# Designing a minibinder against endoribonuclease YbeY

This site on endoribonuclease YbeY posed a problem of mixed chemistry. Aromatic and aliphatic side chains lay close to charged ones across helices, strands and a glycine-rich loop, so a binder had to cover greasy surface while finding partners for the polar groups it removed from water.

Target sequence: MSSSSSGAVAPGVPSVRSSDNRKDDRTEVDLDALSEFFAAALHREGISPQAEASLTLLDPSEIAQLKQQYLDGDGSATDVLSFPMDGAICPEESAGGSSTWMVGDLLLCPQVAATQAPEHAGNLEDELALLVIHGTLHLLGWDHAEKEERVQMWQRERELFEELQGTPERNPWSEEDYHRAAGNSQTDKAGGLGT

Starting minibinder, 92 residues: SRDKIIEFFEKIPPELADIFIQRLIYAVNLYLDNPEDEELRKLAVYINRAFAAEAKNPEAKKEFLALAEEAEKNEYEPKEYPRRFKEAIDNR

Predicted structure:
Amino acid sequence: MSSSSSGAVAPGVPSVRSSDNRKDDRTEVDLDALSEFFAAALHREGISPQAEASLTLLDPSEIAQLKQQYLDGDGSATDVLSFPMDGAICPEESAGGSSTWMVGDLLLCPQVAATQAPEHAGNLEDELALLVIHGTLHLLGWDHAEKEERVQMWQRERELFEELQGTPERNPWSEEDYHRAAGNSQTDKAGGLGT
Amino acid sequence: SRDKIIEFFEKIPPELADIFIQRLIYAVNLYLDNPEDEELRKLAVYINRAFAAEAKNPEAKKEFLALAEEAEKNEYEPKEYPRRFKEAIDNR
């Protein structure tokens, strides 16, 4: 490999491979900036620069199809799905000879995020940042199925958001949003942004 | 694990396979580490043929087809196969 390839030797943050797979959704997204944000979130969580992850933008139909097939979904679209692979644990010999540390795959649907944003983070830019942070924590093994786990995860999400993005237009960690997530969020680890 | 990666790709819609490029690379590497495993071999063949079908670069398409045939026959240079696969992906 004559690899002047940018991936494996990135300057201090994990490498994010990104792709825009949308065919119909016209929502404006700065994918490069979002990918850098994802890499920064991984880095702040202590993930080595030698790790890799992926970020892909999907149409609502594509993300709904994946949700239904892998997570027993009801066929509805969602704003984010996360598919962990190695997560936070560097695989010395996990693949029997493979040396790639792949944290996992993060899939976003900007059209759904845009629809959710007014009642969540307030605007699309803040919503996408929140979804990336939420997805990052899920890829690293965080969960919000139990009350204490939800509180801890939301505290960490808020810390990361304030450090990397600033103050969101709307507070997505309100007590009402918290109780809504606790009572009926069926978009668990792949989910749903806590609704 | 082996069973989870096989199950993962059995469910994937063909038009969405390239979304999970790092998992595709992982699956091919798992085959290369376990060349007697017929299910992993069939998966590696499938993956290369899927990339060949979607490739826009004719040289990459040709390479994916060659990689698929070599996996089908279980006849290849083990140290070169992963490099050739990654290069074909990068040039696809």
């Amino acid at each position: 490999m004559s690899s002047s390839s940018s991936g494996a030797v990135a300057p201090g943050v994990p490498s994010v491979r990104s792709s825009d797979n949308r065919k119909d959704d016209r929502t404006e997204v700065d994918l490069d900036a979002l990918s850098e944000f994802f890499a920064a979130a991984l880095h702040r969580e202590g993930i080595s620069p030698q790790a890799e992850a992926s970020l892909t933008l999907l149409d609502p139909s594509e993300i709904a199809q994946l949700k239904q097939q892998y997570l027993d979904g009801d066929g509805s679209a969602t704003d984010v799905l996360s598919f962990p692979m190695d997560g936070a644990i560097c695989p010395e010999e996990s693949a029997g000879g493979s040396s790639t540390w792949m944290v996992g795959d993060l899939l976003l649907c900007p059209q759904v995020a845009a629809t959710q944003a007014p009642e969540h983070a307030g605007n699309l830019e803040d919503e996408l940042a929140l979804l990336v942070i939420h997805g990052t924590l899920h890829l690293l093994g965080w969960d919000h199925a139990e009350k204490e786990e939800r509180v801890q995860m939301w505290q960490r999400e808020r810390e990361l958001f304030e450090e990397l993005q600033g103050t969101p237009e709307r507070n997505p960690w309100s007590e009402e949003d918290y109780h809504r997530a606790a009572g009926n969020s069926q978009t668990d680890k792949a989910g749903g942004l806590g609704t | 694990s082996r069973d989870k990666i096989i199950e993962f790709f059995e469910k994937i819609p063909p038009e969405l396979a390239d979304i999970f490029i790092q998992r595709l690379i992982y699956a091919v590497n798992l085959y290369l580490d376990n060349p007697e495993d017929e299910e992993l071999r069939k998966l590696a063949v499938y993956i290369n043929r899927a990339f060949a079908a979607e490739a826009k670069n004719p040289e990459a398409k040709k390479e994916f087809l060659a990689l698929a045939e070599e996996a089908e026959k279980n006849e290849y240079e083990p140290k070169e196969y992963p490099r050739r696969f990654k290069e074909a992906i990068d040039n696809r």

All structures and effects on binding were computed with a model, and none was measured. Each candidate was made by editing the working design, the best binder up to that point.

## The helical face and the neighbouring strands

The first candidate carried N29D, at a position in binder helix 3 that had no lasting contact with the target. Predicted binding was essentially unchanged, and the edit was not kept. The aspartate found no partner either, which probably explains why its charge mattered so little.

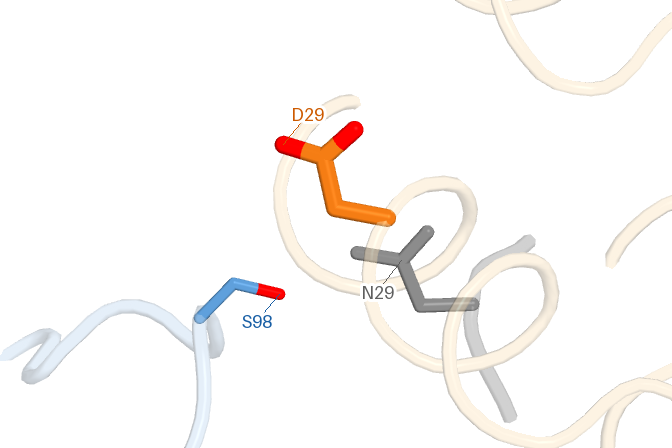
Binder edit N29D near target S98, with the old side chain in gray, the new one in orange and the target residue in blue. Throughout, dashed lines are the polar contacts of just the one model drawn; the text goes by what most predictions agree on, which may be fewer bonds.

F20R replaced a loop phenylalanine that rested against target L66, F83, D105 and L107. It was predicted to impair binding severely and was discarded. The binder could no longer be placed with confidence, plausibly because a charge is costly to bury among mostly nonpolar neighbours.

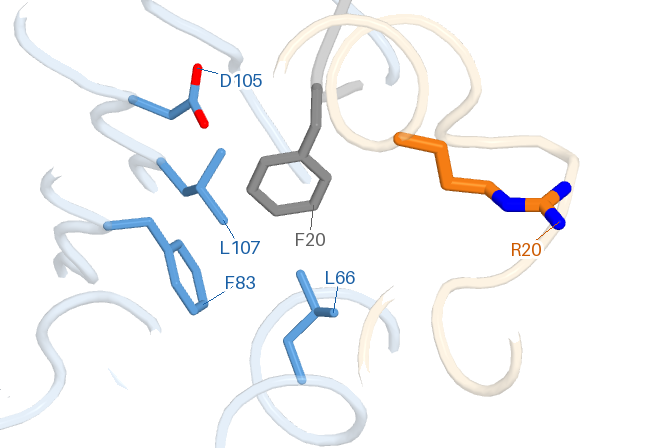
F20R with target L66, F83, D105 and L107.

In binder helix 2, L16F enlarged a leucine lying along target E62, Q65 and L66. The candidate came out about level in the prediction, so leucine stayed. The ring touched the same residues, while binder I12 gained contact with target Y70 and binder F20 lost target L66 and L107, changes that may have offset each other.

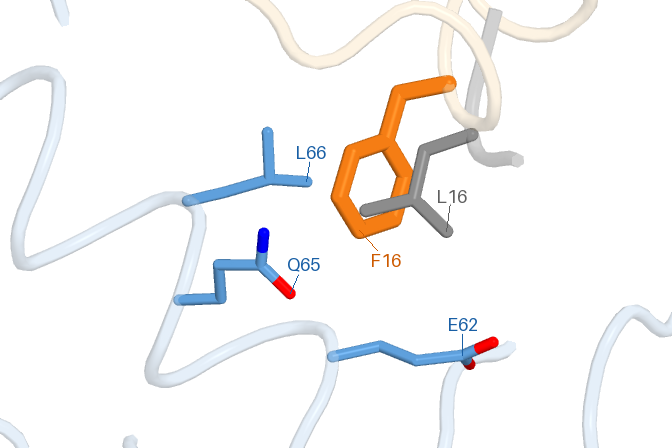
L16F with target E62, Q65 and L66.

R23H changed a helix 3 arginine that formed a salt bridge with target D105, hydrogen-bonded to the backbone of target F83 and P84, and touched target F83 and M85. It outperformed the starting binder in silico and became the working design. The pose shifted, and histidine bonded to target D105 through both side chain and backbone while staying against F83 and M85. Binder I21 also made a backbone bond to target D105 and reached target R17 and S54. The shorter residue probably let the start of helix 3 settle onto the aspartate.

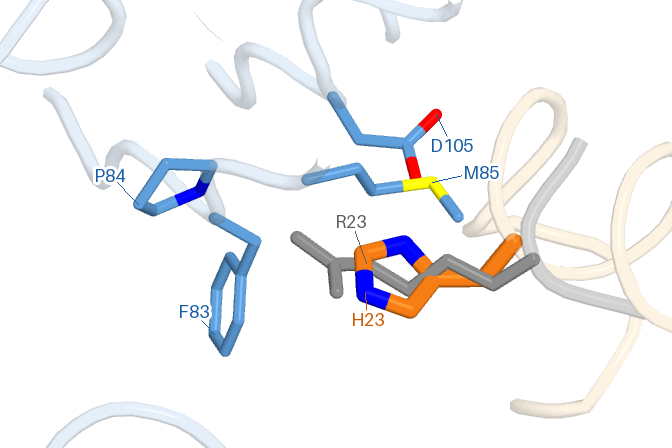
R23H with target F83, P84, M85 and D105.

Next came I12L, at a loop residue that leaned on target Y70. It was predicted to diminish binding and was dropped. Leucine traded that packing for a backbone hydrogen bond, the pose moved, and binder I21 lost target R17, S54 and D105. The branching of isoleucine may help to set the binder's orientation.

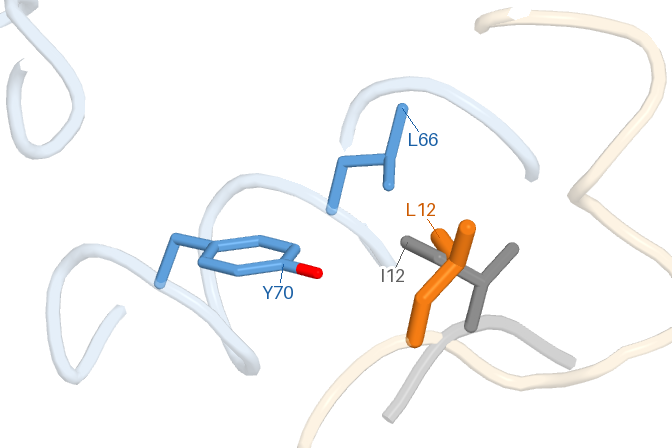
I12L with target L66 and Y70.

## The charged strand surface and the glycine-rich loop

In binder helix 6, K86W replaced a lysine that touched target R17 and formed a salt bridge with target E52. The candidate came out behind in the prediction, and lysine was retained. Tryptophan still lay against R17, but its bulk apparently could not make up for the missing ion pair.

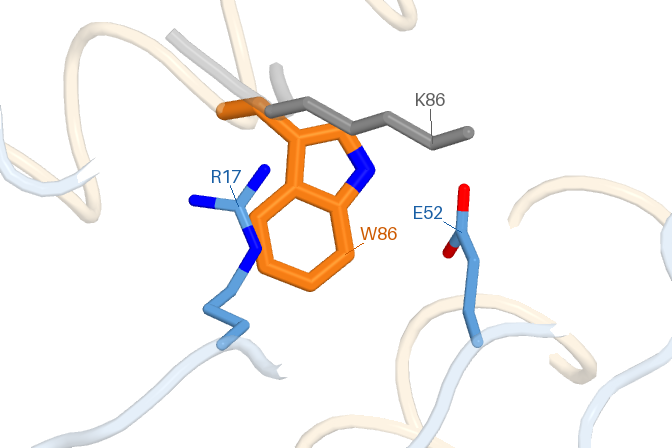
K86W with target R17 and E52.

I21V/Q22D/R92G altered the start of helix 3 and the binder's C-terminus. Binder I21 had touched target R17 and S54, binder Q22 had touched target E52, A53, S54, G104 and D105, and both had backbone bonds to that aspartate. Binder R92 had hydrogen-bonded to target S19. The combination underperformed in silico and was set aside. In a shifted pose, the valine and glycine had no stable partners, while binder D22 paired with target R17 but sat near the acidic target residues E52 and D105. Lost backbone bonds and repulsion may both have contributed, though no single edit could be blamed.

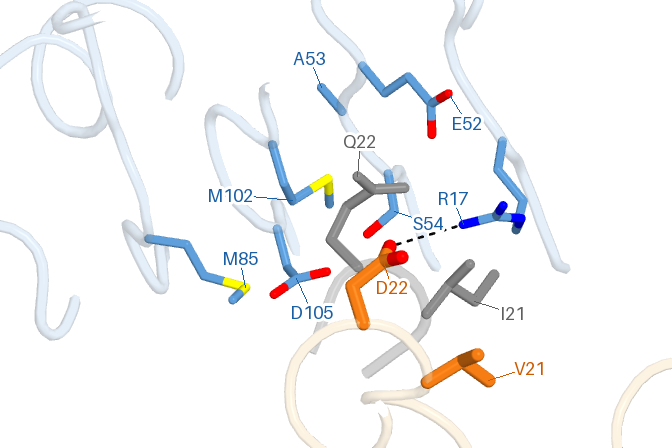
Q22D and I21V with target R17, E52, S54, M102 and D105.

I19H/I21L/Q22P changed the same helix 3 pair along with binder I19, which touched target L58 and bonded through its backbone to target T56. The edits were predicted to destabilize the complex greatly and were rejected. No reliable binding geometry emerged. Proline lacks the amide hydrogen needed to bond to target D105, making it a suspect, but it was not tested alone.

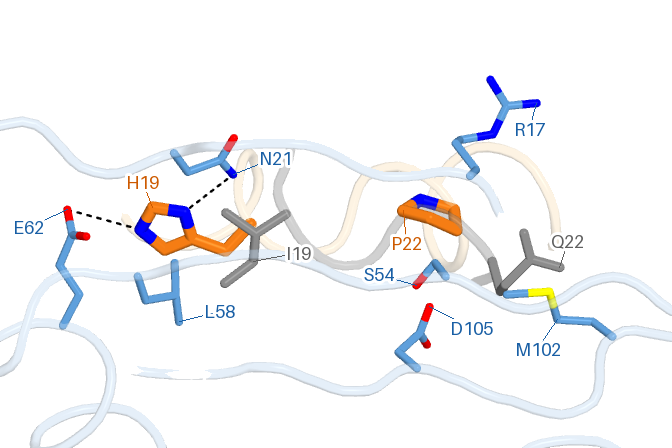
Q22P and I19H with target R17, N21, S54, L58 and D105.

P82Y placed a tyrosine in helix 6, where proline had made no persistent target contact. It was predicted to improve binding and was carried forward. The tyrosine hydrogen-bonded to target T100, suggesting that its reach extended the interface to the glycine-rich loop.

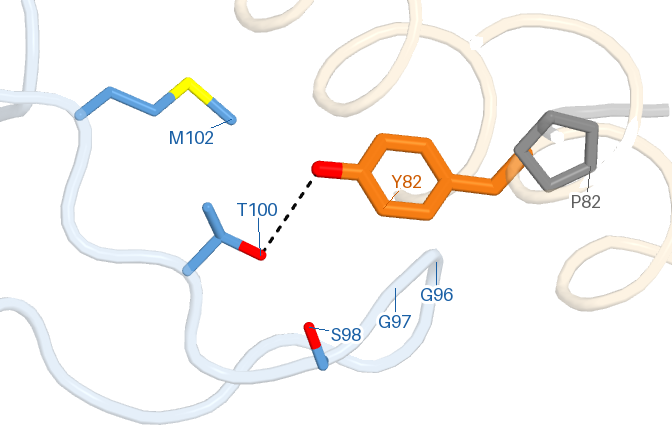
P82Y with target G96, G97, S98, T100 and M102.

Further along that helix, D90Y removed an aspartate that was salt-bridged to target R17. This candidate came out far behind in the prediction and was not adopted. Tyrosine contacted target R17 and E52, but the backbone bonds from binder F8 to target Y70 and from binder I19 to target T56 disappeared. The charge pair was probably worth more than the ring's contacts.

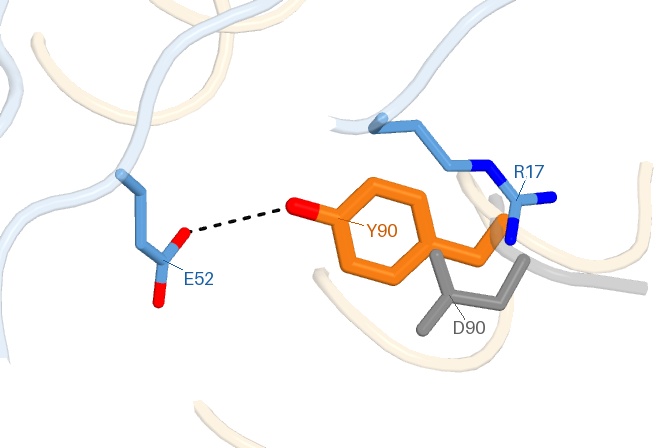
D90Y with target R17 and E52.

Q22S shortened the glutamine lying against target E52, A53, G104 and D105. The edit was predicted to boost binding and entered the working design. Serine preserved the backbone bond to target D105 and added side-chain hydrogen bonds to it and to the backbone of target S54 and G104. A small polar group seemed to suit this confined spot.

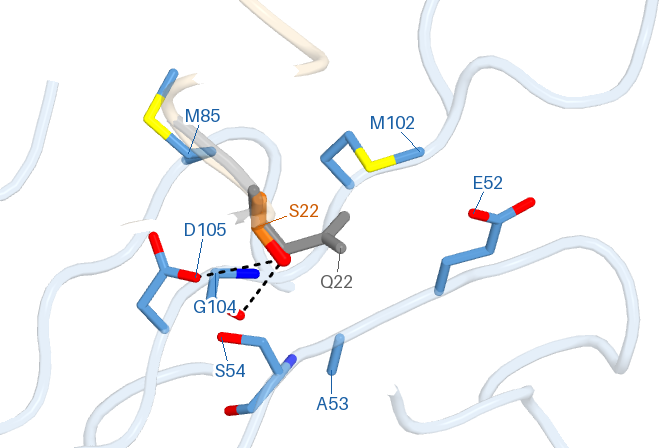
Q22S with target E52, A53, S54, G104 and D105.

## The rim of the interface

I19A/N29H/Y46K spanned binder helices 2, 3 and 4. Binder I19 had contacted target T56 and L58, binder N29 by now reached target S94, G96 and T100, and binder Y46 had no regular partner. Together the edits were predicted to stabilize the complex, and all were kept. Alanine fitted against target T56 with its backbone bond intact, histidine retained only target T100, and lysine stayed out of contact. Binder D18 gained a hydrogen bond to target N21. Helix 2 may have seated more comfortably, but the credit could not be divided among the edits.

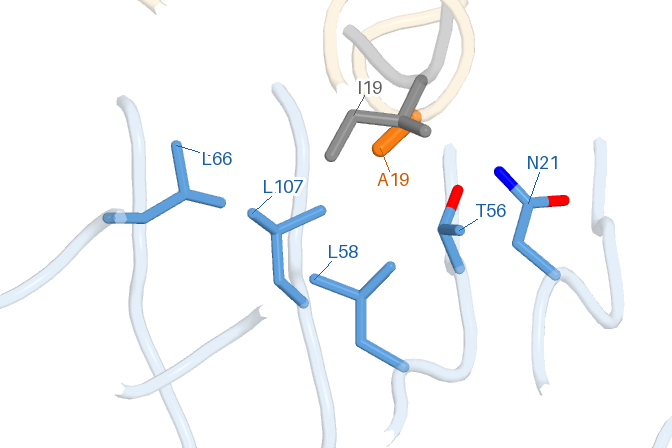
I19A with target N21, T56, L58, L66 and L107.

A19M/K86M/D90V replaced the alanine on target T56 and the residues salt-bridged to target E52 and R17. It underperformed the working design in silico and went no further. Binder M19 spread across target N21, T56, L58 and E62, while binder M86 touched target R17 and binder V90 only grazed it. Losing the helix 6 ion pairs may have outweighed the added packing, although the edits were not separated.

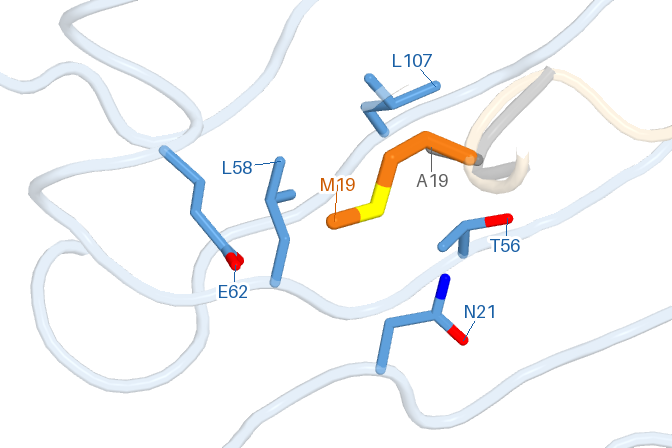
A19M with target N21, T56, L58, E62 and L107.

K79E reversed the charge of a helix 6 residue that touched target G97. The prediction hardly moved, so lysine remained. Glutamate made no consistent contact, implying that the original one contributed little.

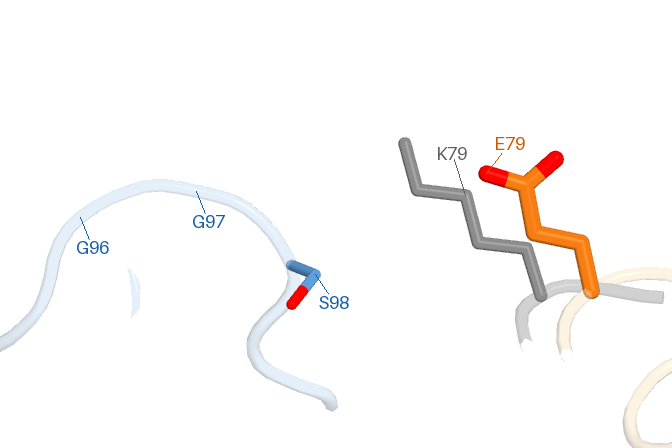
K79E with target G96, G97 and S98.

## The surface around target D105

S22Y put an aromatic ring in place of the serine bonded to target S54, G104 and D105. It was predicted to diminish binding sharply and was discarded. Tyrosine hydrogen-bonded to target R17 and E52, but the serine's side-chain bonds were gone and binder P13 came away from target Q65 and Q69. The ring was probably too large to fit without disturbing other contacts.

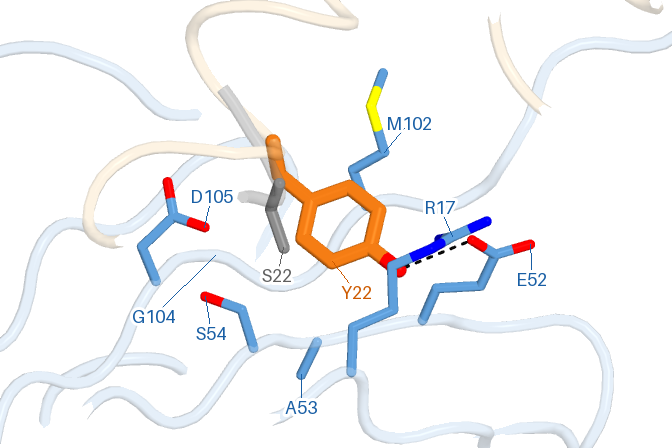
S22Y with target R17, E52, S54, G104 and D105.

F20Y added a hydroxyl to the ring seated among target L66, F83, D105 and L107. The candidate came out behind in the prediction, and phenylalanine stayed. Tyrosine gained target Y70 but lost target D105 and L107. As with arginine, the likely difficulty was a polar group in a largely hydrophobic site.

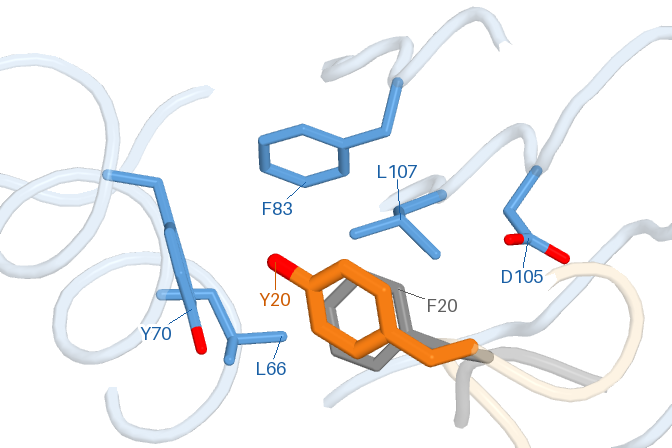
F20Y with target L66, Y70, F83, D105 and L107.

S22D exchanged the hydroxyl bonded to target S54, G104 and D105 for a carboxylate. It performed about as well in silico, and the working design kept serine. Aspartate held the backbone bond to target D105 and hydrogen-bonded to the backbone of target V103 and G104, perhaps offsetting the repulsion between the acids. Aspartate at this position was therefore tolerated here, even though it had been part of an unfavorable combination in an earlier background.

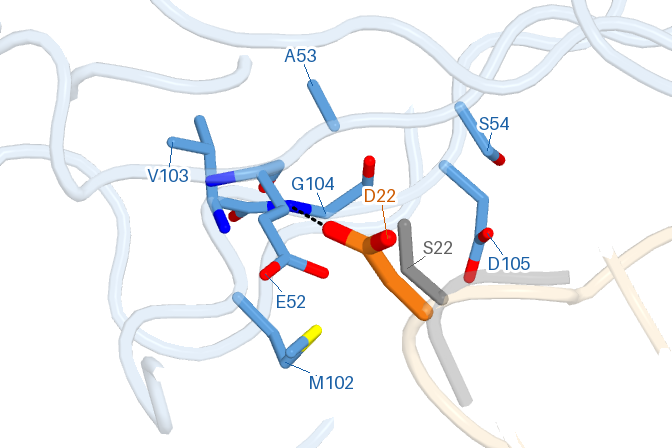
S22D with target A53, M102, V103, G104 and D105.

## The interface as a whole

The best design carried I19A/Q22S/R23H/N29H/Y46K/P82Y. It far outperformed the starting binder in silico, and its interface was modelled with confidence.

Final sequence: SRDKIIEFFEKIPPELADAFISHLIYAVHLYLDNPEDEELRKLAVKINRAFAAEAKNPEAKKEFLALAEEAEKNEYEPKEYYRRFKEAIDNR

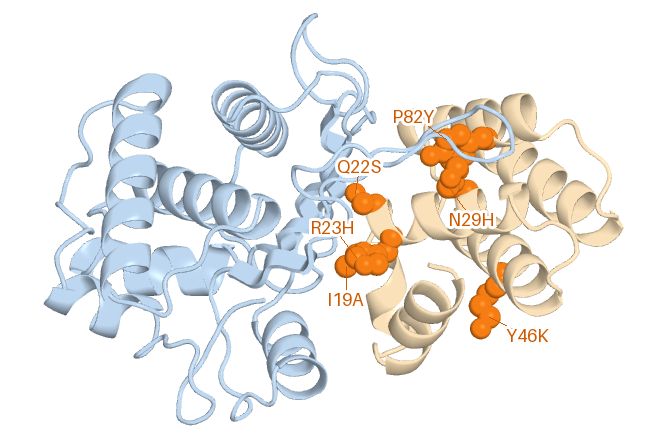
The final complex, with the target in pale blue, the binder in pale orange and side chains that differ from the start as orange spheres.

The predictions favored a binder that presented the backbone of its residues 21 to 23 to target D105, with a short polar side chain at 22 (serine, or about equally aspartate) and histidine at 23. Alongside, they favored phenylalanine at binder position 20 against target L66, F83 and L107, and isoleucine at 12 against target Y70. In helix 6, they favored tyrosine at 82 to reach the glycine-rich loop, lysine at 86 for target E52 and aspartate at 90 for target R17. Binder positions 16, 29 and 79 were more forgiving of the edits tried.

The changes to avoid, by the same predictions, were added polarity at binder position 20, leucine at 12, a bulky ring or probably proline at 22, and any trade of the helix 6 salt bridges for hydrophobic bulk.